A binder at this site had to cover greasy side chains spread across strands and a helix while also accommodating the hydroxyls, charges and exposed backbone among them. The target was a DUF4252 domain-containing protein from Prevotellaceae, and the binder was a nanobody, numbered here sequentially along its chain. All structures and outcomes below were computed rather than measured.

Target sequence: MLLLMAVMATATALAQGDLKTGKAFEQYGHAKGCKMVELHDTRLKGYKLKVYKSLTYKKYGENIATLLKEDRKRAKKIREVVENGRIVSGYYMMPAEEKNINRYILFSNTDSNRGAVIYIEGNLSPQDIMSICYSK

Starting nanobody: QVQLQESGGGLVQAGGSLRLSCAASGSTSTIIGMGWYRQAPGKQREFVAISILDQEAYAGSVKGRFTISRDNAKNTVYLQMNSLEPEDTAVYYCNVRGLFGEYWGQGTQVTVSA

The predicted pose of the binder on its target:
């Protein structure tokens, strides 16, 4: 069982300190069966991002979902798909801590243990998030 | 689904060069990164290089000798390998990262003889 990790930038943004999902990156970012990517000042599909963090996991999906559910309580729900009482995917806008910088958590599970969670920070609208998530 | 086609491997003498290519097809609009890993006989698969969003990273052992590049119009990633050493002998795997998942190529053999 191999831990594969790509770290493109070294700065850890403190803007995620109030988010429980931020703990998922810290706790599982180097865990076996998980891969973390953290990028700063980058572009995704033409959109400028201040922070992009993603964690893909083959284990710990229930723990990660529990952390997400806590943050979800304070989020604006952009989109959510629920099947059999479980969140299968969800895109959430978190309360801003910096003027003109929006914070988003994107979540997608393939099953109860495997999936991905993504944190995006930047001057992006919910419509921009939907454009990023849907292939056109 | 994303399908990957790797090419460019082969046998080369130490000090030589090879260029690997990996072309992606299918649902390619979800691709955010493309890169390379390698696995030598009896060893674990290890990271080599990645081009992800607008950034690049390299393993320390290949820095300065290997260069990753992308042609986004062709959804193709390249690995230019210069100053090859026998220790670079491995199966090289294309790795493509989507927003929520990843894909692996079948691998291409690179053999560097003394």
């Amino acid at each position: 069982m191999l831990l594969l990790m790509a770290v493109m930038a070294t700065a850890t943004a403190l803007a995620q300190g109030d988010l429980k999902t931020g703990k998922a990156f810290e706790q599982y970012g180097h865990a076996k069966g998980c891969k973390m990517v953290e990028l700063h000042d980058t572009r995704l599909k033409g959109y400028k991002l201040k922070v992009y963090k993603s964690l893909t996991y083959k284990k710990y999906g229930e723990n990660i979902a529990t952390l997400l559910k806590e943050d979800r309580k304070r989020a604006k729900k952009i989109r959510e798909v629920v099947e059999n009482g479980r969140i299968v995917s969800g895109y959430y806008m978190m309360p801003a801590e910096e003027k003109n910088i929006n914070r988003y958590i994107l979540f997608s599970n393939t099953d109860s243990n495997r999936g991905a969670v993504i944190y995006i920070e930047g001057n992006l609208s919910p419509q921009d998030i939907m454009s990023i998530c849907y292939s056109k | 689904q994303v399908q990957l086609q790797e090419s460019g491997g082969g046998l080369v003498q130490a000090g030589g060069s090879l260029r690997l290519s990996c072309a992606a097809s299918g649902s390619t609009s979800t691709i955010i990164g493309m890169g390379w890993y390698r696995q030598a006989p009896g060893k674990q698969r290890e990271f080599v290089a990645i081009s992800i969003l607008d950034q690049e990273a390299y393993a320390g052992s290949v820095k300065g000798r290997f260069t990753i590049s992308r042609d986004n119009a062709k959804n193709t990633v390249y690995l230019q390998m210069n100053s090859l050493e026998p220790e670079d002998t491995a199966v090289y795997y294309c790795n493509v990262r989507g927003l929520f998942g990843e894909y692996w190529g079948q691998g291409t053999q690179v053999t560097v003889s003394a």

Each variant was made from the parent sequence, meaning the best design up to that point, and compared with it.

The first variant combined S29Y, D54E and L99N. Binder S29 had grazed target K45, S135 and K136, D54 had hydrogen-bonded to T42, and L99 had rested on I118, I132 and C133. Predicted binding was steady, and the parent sequence stayed. Y29 reached target Y134 and S135, E54 traded T42 for R43, and N99 hydrogen-bonded to target Y52 and the C133 backbone. The new polar contacts may have offset the lost ones.

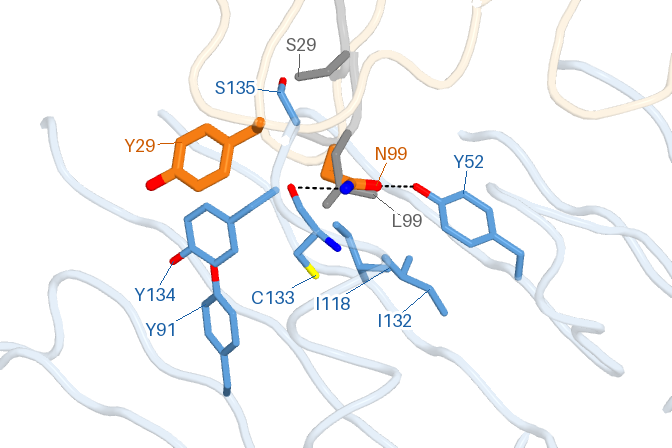
L99N and S29Y near target Y52, I118 and I132 through S135, with old side chains gray, new ones orange and target residues blue. Each close-up shows one of several predicted models, with close polar atoms joined by dashes; the discussion ignores those that don't recur across predictions.

I52Y changed a CDR2 residue that lay against target V37 and L39. This substitution tended to improve predicted binding and was carried forward. The tyrosine kept both contacts, and it also packed against and hydrogen-bonded to the target's own Y52. A ring tipped with a hydroxyl probably suited this strand surface, where aliphatic side chains adjoin a polar group.

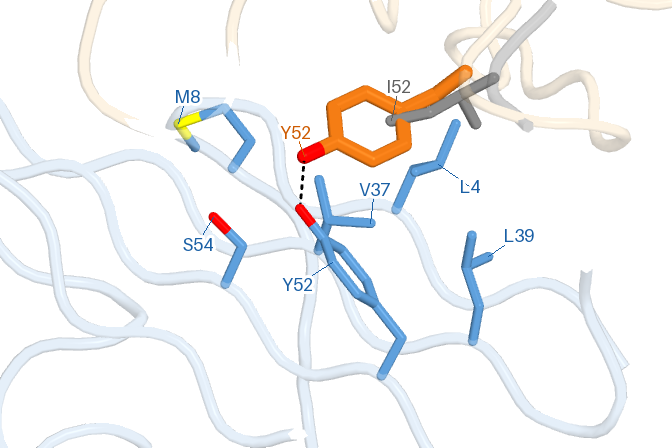
I52Y beside target V37, L39, Y52 and S54.

T28S, T30V and I32P came together in CDR1, where neither threonine had a persistent contact and I32 touched target L44. Computationally, this variant bound favorably compared with the parent sequence and replaced it. S28 made a backbone-to-backbone hydrogen bond with target S135, V30 settled against L44, K45 and I132, and P32 only brushed target Y52. Valine plausibly suited that greasy patch, and proline may have stiffened the loop, but their contributions were not separated.

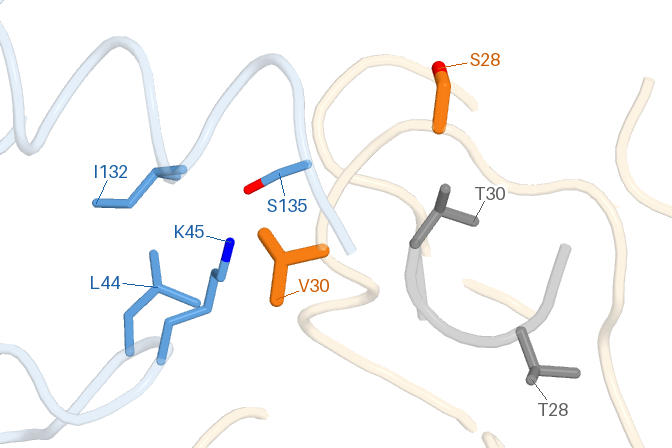
T30V and T28S with target L44, K45, I132 and S135.

The next variant carried Y52L, L53S and F100P. Binder Y52 had engaged target V37 and Y52, L53 had covered L39, T42, L44 and Y52, and F100 in CDR3 had lain among Y91, L106, S108 and I118. Predicted binding was far weaker, and the variant was dropped. No reliable bound arrangement emerged, perhaps because three large packing groups had shrunk at once.

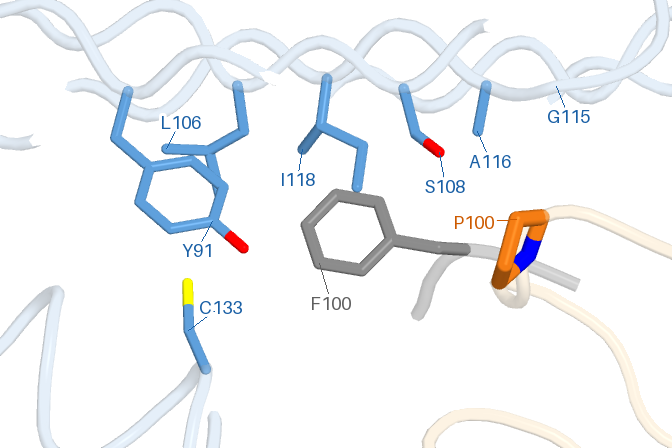
F100P, overlaid on the parent's pose, among target Y91, L106, S108 and I118.

S28R and E102Y altered the residue bonded to the target S135 backbone and the glutamate that formed a salt bridge with K35. The pair greatly worsened predicted binding and was not kept. The model could not place this binder with confidence. Loss of the charge pair was a plausible cause, though a bulky arginine in CDR1 could also have contributed.

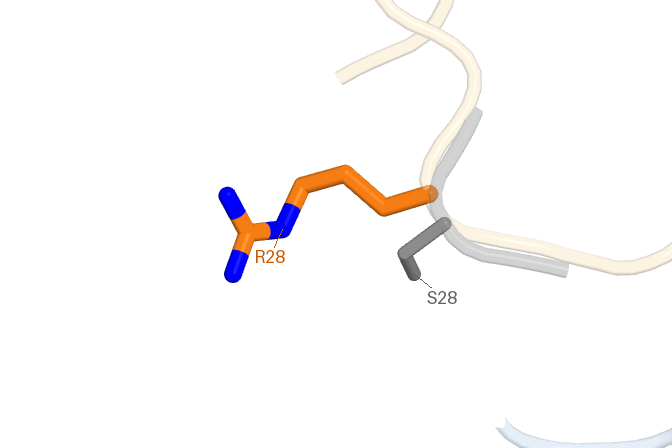
S28R, overlaid on the parent's pose, with no target residue close enough to draw.

S29N, I50E and Y52W followed. Binder S29 had touched target C133, I50 had skimmed L4, and Y52 had held its contacts with target V37 and Y52. Computationally, the variant bound much less favorably than the parent sequence, which remained. Its position on the target was uncertain. A charge beside leucine or a larger ring lacking the hydroxyl might each have been disruptive.

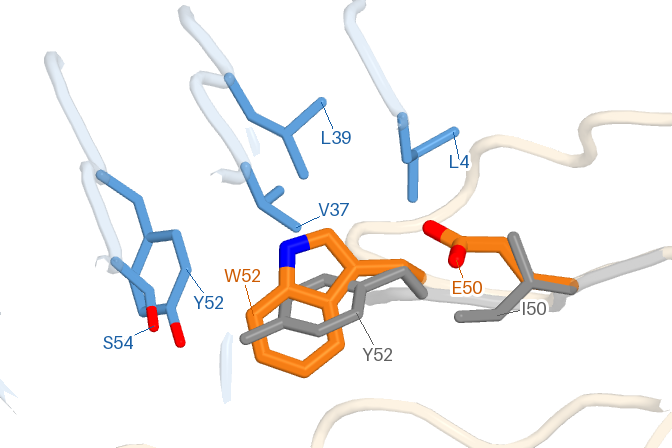
Y52W and I50E, overlaid on the parent's pose, near target L4, V37, L39 and Y52.

P32I restored the starting residue where proline had brushed target Y52, while Y52F removed the binder hydroxyl that bonded to that same tyrosine. Predicted binding was much lower, and neither substitution was retained. I32 regained target L44 and F52 packed against V37, L39 and Y52, but the tyrosine hydrogen bond and the S28 backbone bond to target S135 were gone. Packing alone apparently did not make up for them, although the two substitutions could not be judged separately.

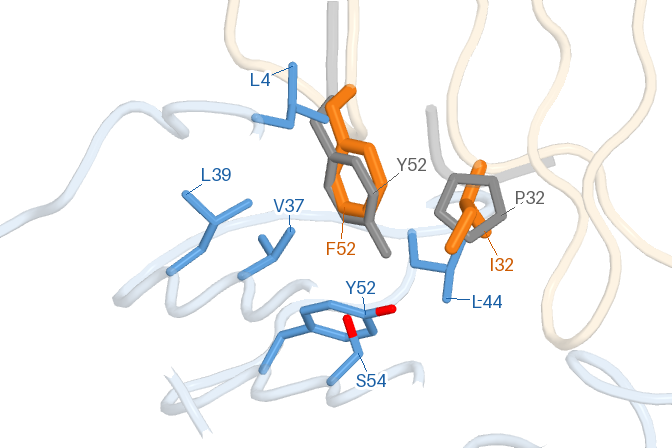
Y52F and P32I with target V37, L39, L44 and Y52.

L53I, D54S and F100H changed the leucine over target L39, T42, L44 and Y52, the aspartate bonded to T42, and the phenylalanine beside Y91, L106, S108 and I118. Together they tended to leave predicted binding alone, so the parent sequence stood. I53 kept most of the packing and S54 kept the hydrogen bond, whereas H100 made only glancing contacts around S108 and G115. New contacts elsewhere, including a hydrogen bond from binder Y52 to target S54, may have compensated.

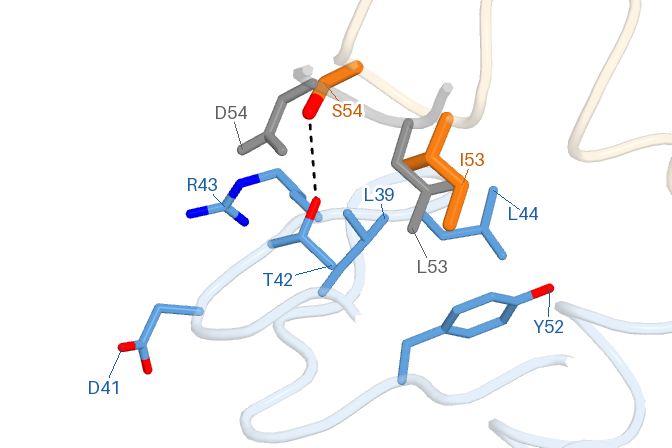
L53I and D54S against target L39, T42, L44 and Y52.

D54N was tested alone, at the residue that both packed against and hydrogen-bonded to target T42. The modelled variant bound unfavorably compared with the parent sequence and was set aside. N54 kept the hydrogen bond but not the packing, and binder V30 lost touch with target K45. Charge was an incomplete explanation, since neutral serine had been tolerated here alongside other substitutions, and the contacts did not settle the cause.

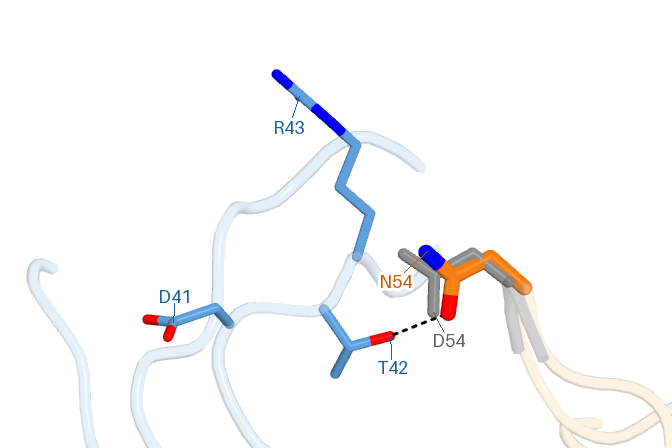
D54N beside target D41, T42 and R43.

Y52L, A59E and L99I were then combined. Binder Y52 had contacted target V37 and Y52, A59 had barely reached L2, and L99 had leaned on I118 and C133. Predicted binding fell sharply, leaving the parent sequence in place. L52 touched V37 and L39 but not the target tyrosine, E59 found no lasting partner, and I99 only grazed L106, A116 and I118. Binder R97 gained hydrogen bonds, which apparently could not offset the weakening of both CDR2 and CDR3 contacts.

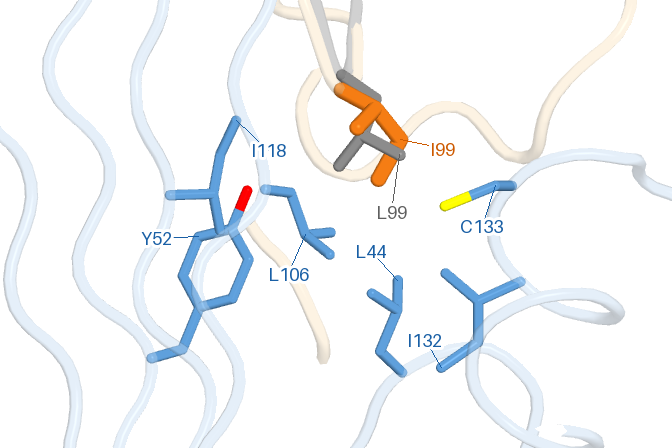
L99I near target L106, I118, I132 and C133.

Another variant carried I50T, Y52T and D54N, at CDR2 positions that had respectively skimmed target L4, engaged V37 and Y52, and bonded to T42. This set greatly worsened predicted binding and was discarded. No dependable complex was obtained. D54N had already been unfavorable alone, and threonine was probably too short to span the surface that binder Y52 had covered.

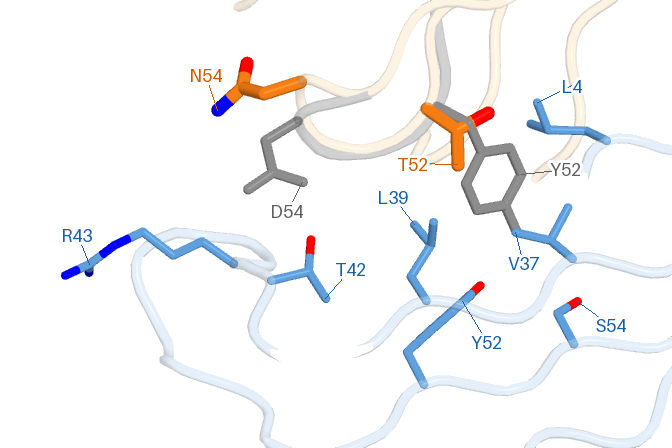
Y52T and D54N, overlaid on the parent's pose, near target V37, L39, T42 and Y52.

P32F and L53Y put aromatic rings where proline had lightly touched target Y52 and leucine had fitted among L39, T42, L44 and Y52. Computationally, this binder compared very poorly with the parent sequence and was not adopted. It had no well-defined placement on the target. Two large rings directed at the same patch may have crowded it.

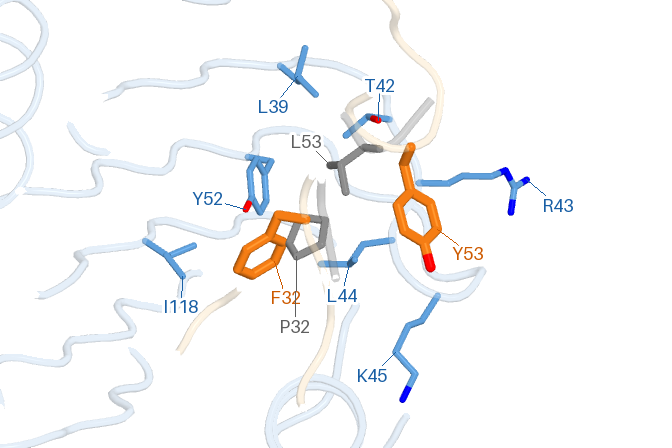
L53Y and P32F, overlaid on the parent's pose, near target L39, T42, L44 and Y52.

Y58K in CDR2 and G101R in CDR3 added positive charges at positions with no persistent target contact. Predicted binding was higher, and this variant became the parent sequence. Neither new side chain engaged the target steadily, and binder V30 lost its contact with K45. The contacts did not explain the gain, though an indirect effect on loop shape was possible.

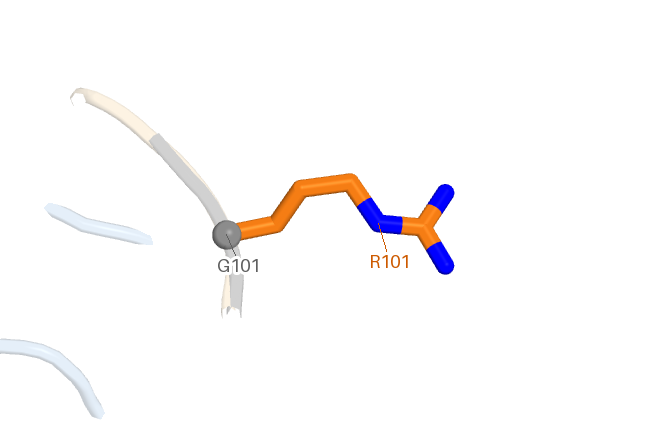
G101R, with no target residue close enough to draw.

S28T, Y52W and R97L came next. Binder S28 had bonded to the target S135 backbone, Y52 had engaged V37 and Y52, and R97 had pressed against K35 despite their like charges. The combination severely worsened predicted binding and was rejected. T28 preserved the backbone bond, but W52 touched only V37 and L39, L97 scarcely reached K35, and binder Q55 left L39. Any relief from charge repulsion seemed outweighed by lost contacts, including the hydrogen bond between the tyrosines.

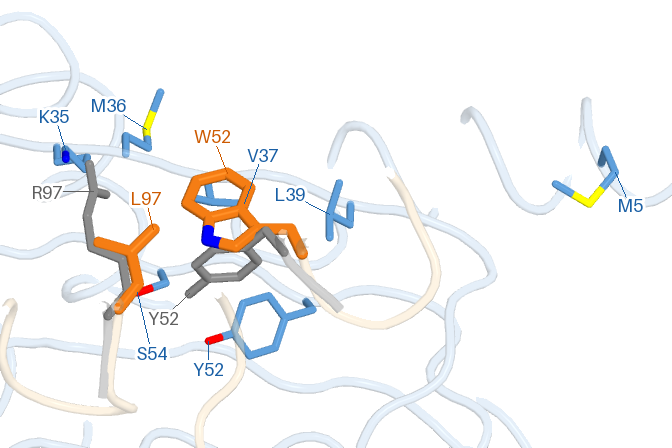
Y52W and R97L near target K35, V37, L39 and Y52.

S27P, Y52N and F100Q were applied together. Binder S27 had grazed target K136, Y52 had met V37 and Y52, and F100 had nestled among Y91, L106, S108, A116, I118 and C133. The modelled variant bound far less favorably, so the parent sequence was retained. No convincing docking emerged. Exchanging two aromatic rings for amides probably removed too much nonpolar surface, and proline may also have distorted CDR1.

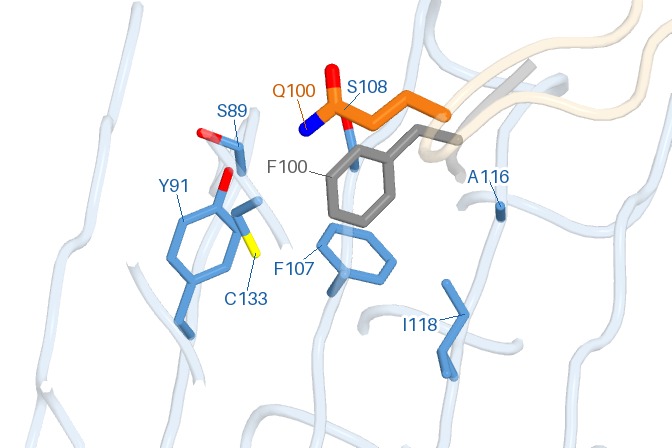
F100Q, overlaid on the parent's pose, among target Y91, S108, A116, I118 and C133.

The best design overall carried T28S, T30V, I32P, I52Y, Y58K and G101R. Its interface was modelled with confidence, and its predicted binding was far better than that of the starting nanobody.

Final sequence: QVQLQESGGGLVQAGGSLRLSCAASGSSSVIPGMGWYRQAPGKQREFVAISYLDQEAKAGSVKGRFTISRDNAKNTVYLQMNSLEPEDTAVYYCNVRGLFREYWGQGTQVTVSA

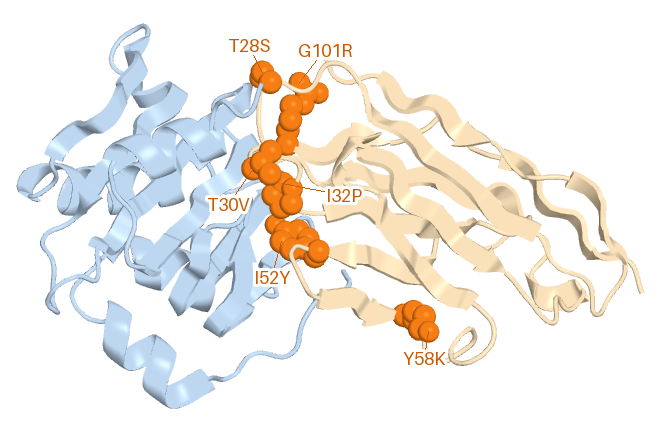
The final complex, with the target pale blue, the binder pale orange and side chains that differ from the start as orange spheres.

The predictions most clearly favored tyrosine at binder position 52, packed on target V37 and hydrogen-bonded to target Y52. It was the only substitution shown to help alone, and every variant that replaced it fared far worse, though always with other changes present. Beside it, they favored a medium aliphatic residue at 53 over target L39 and L44, and aspartate rather than asparagine at 54 against T42. In CDR1, the preferred combination was S28, V30 and P32, with valine on target L44 and I132 and backbone hydrogen bonds to I132 and S135.

In CDR3, the favored design placed L99 and F100 on the nonpolar surface around target I118 and C133, although N99 and H100 were each tolerated in combinations that added hydrogen bonds. R97 and E102 both met target K35, with the glutamate supplying a salt bridge, while K58 and R101 helped as a pair for unexplained reasons. The predictions argued against removing the tyrosine hydroxyl, placing large rings at both 32 and 53, shrinking several packing residues at once, or pairing a bulky residue at 28 with loss of the salt bridge.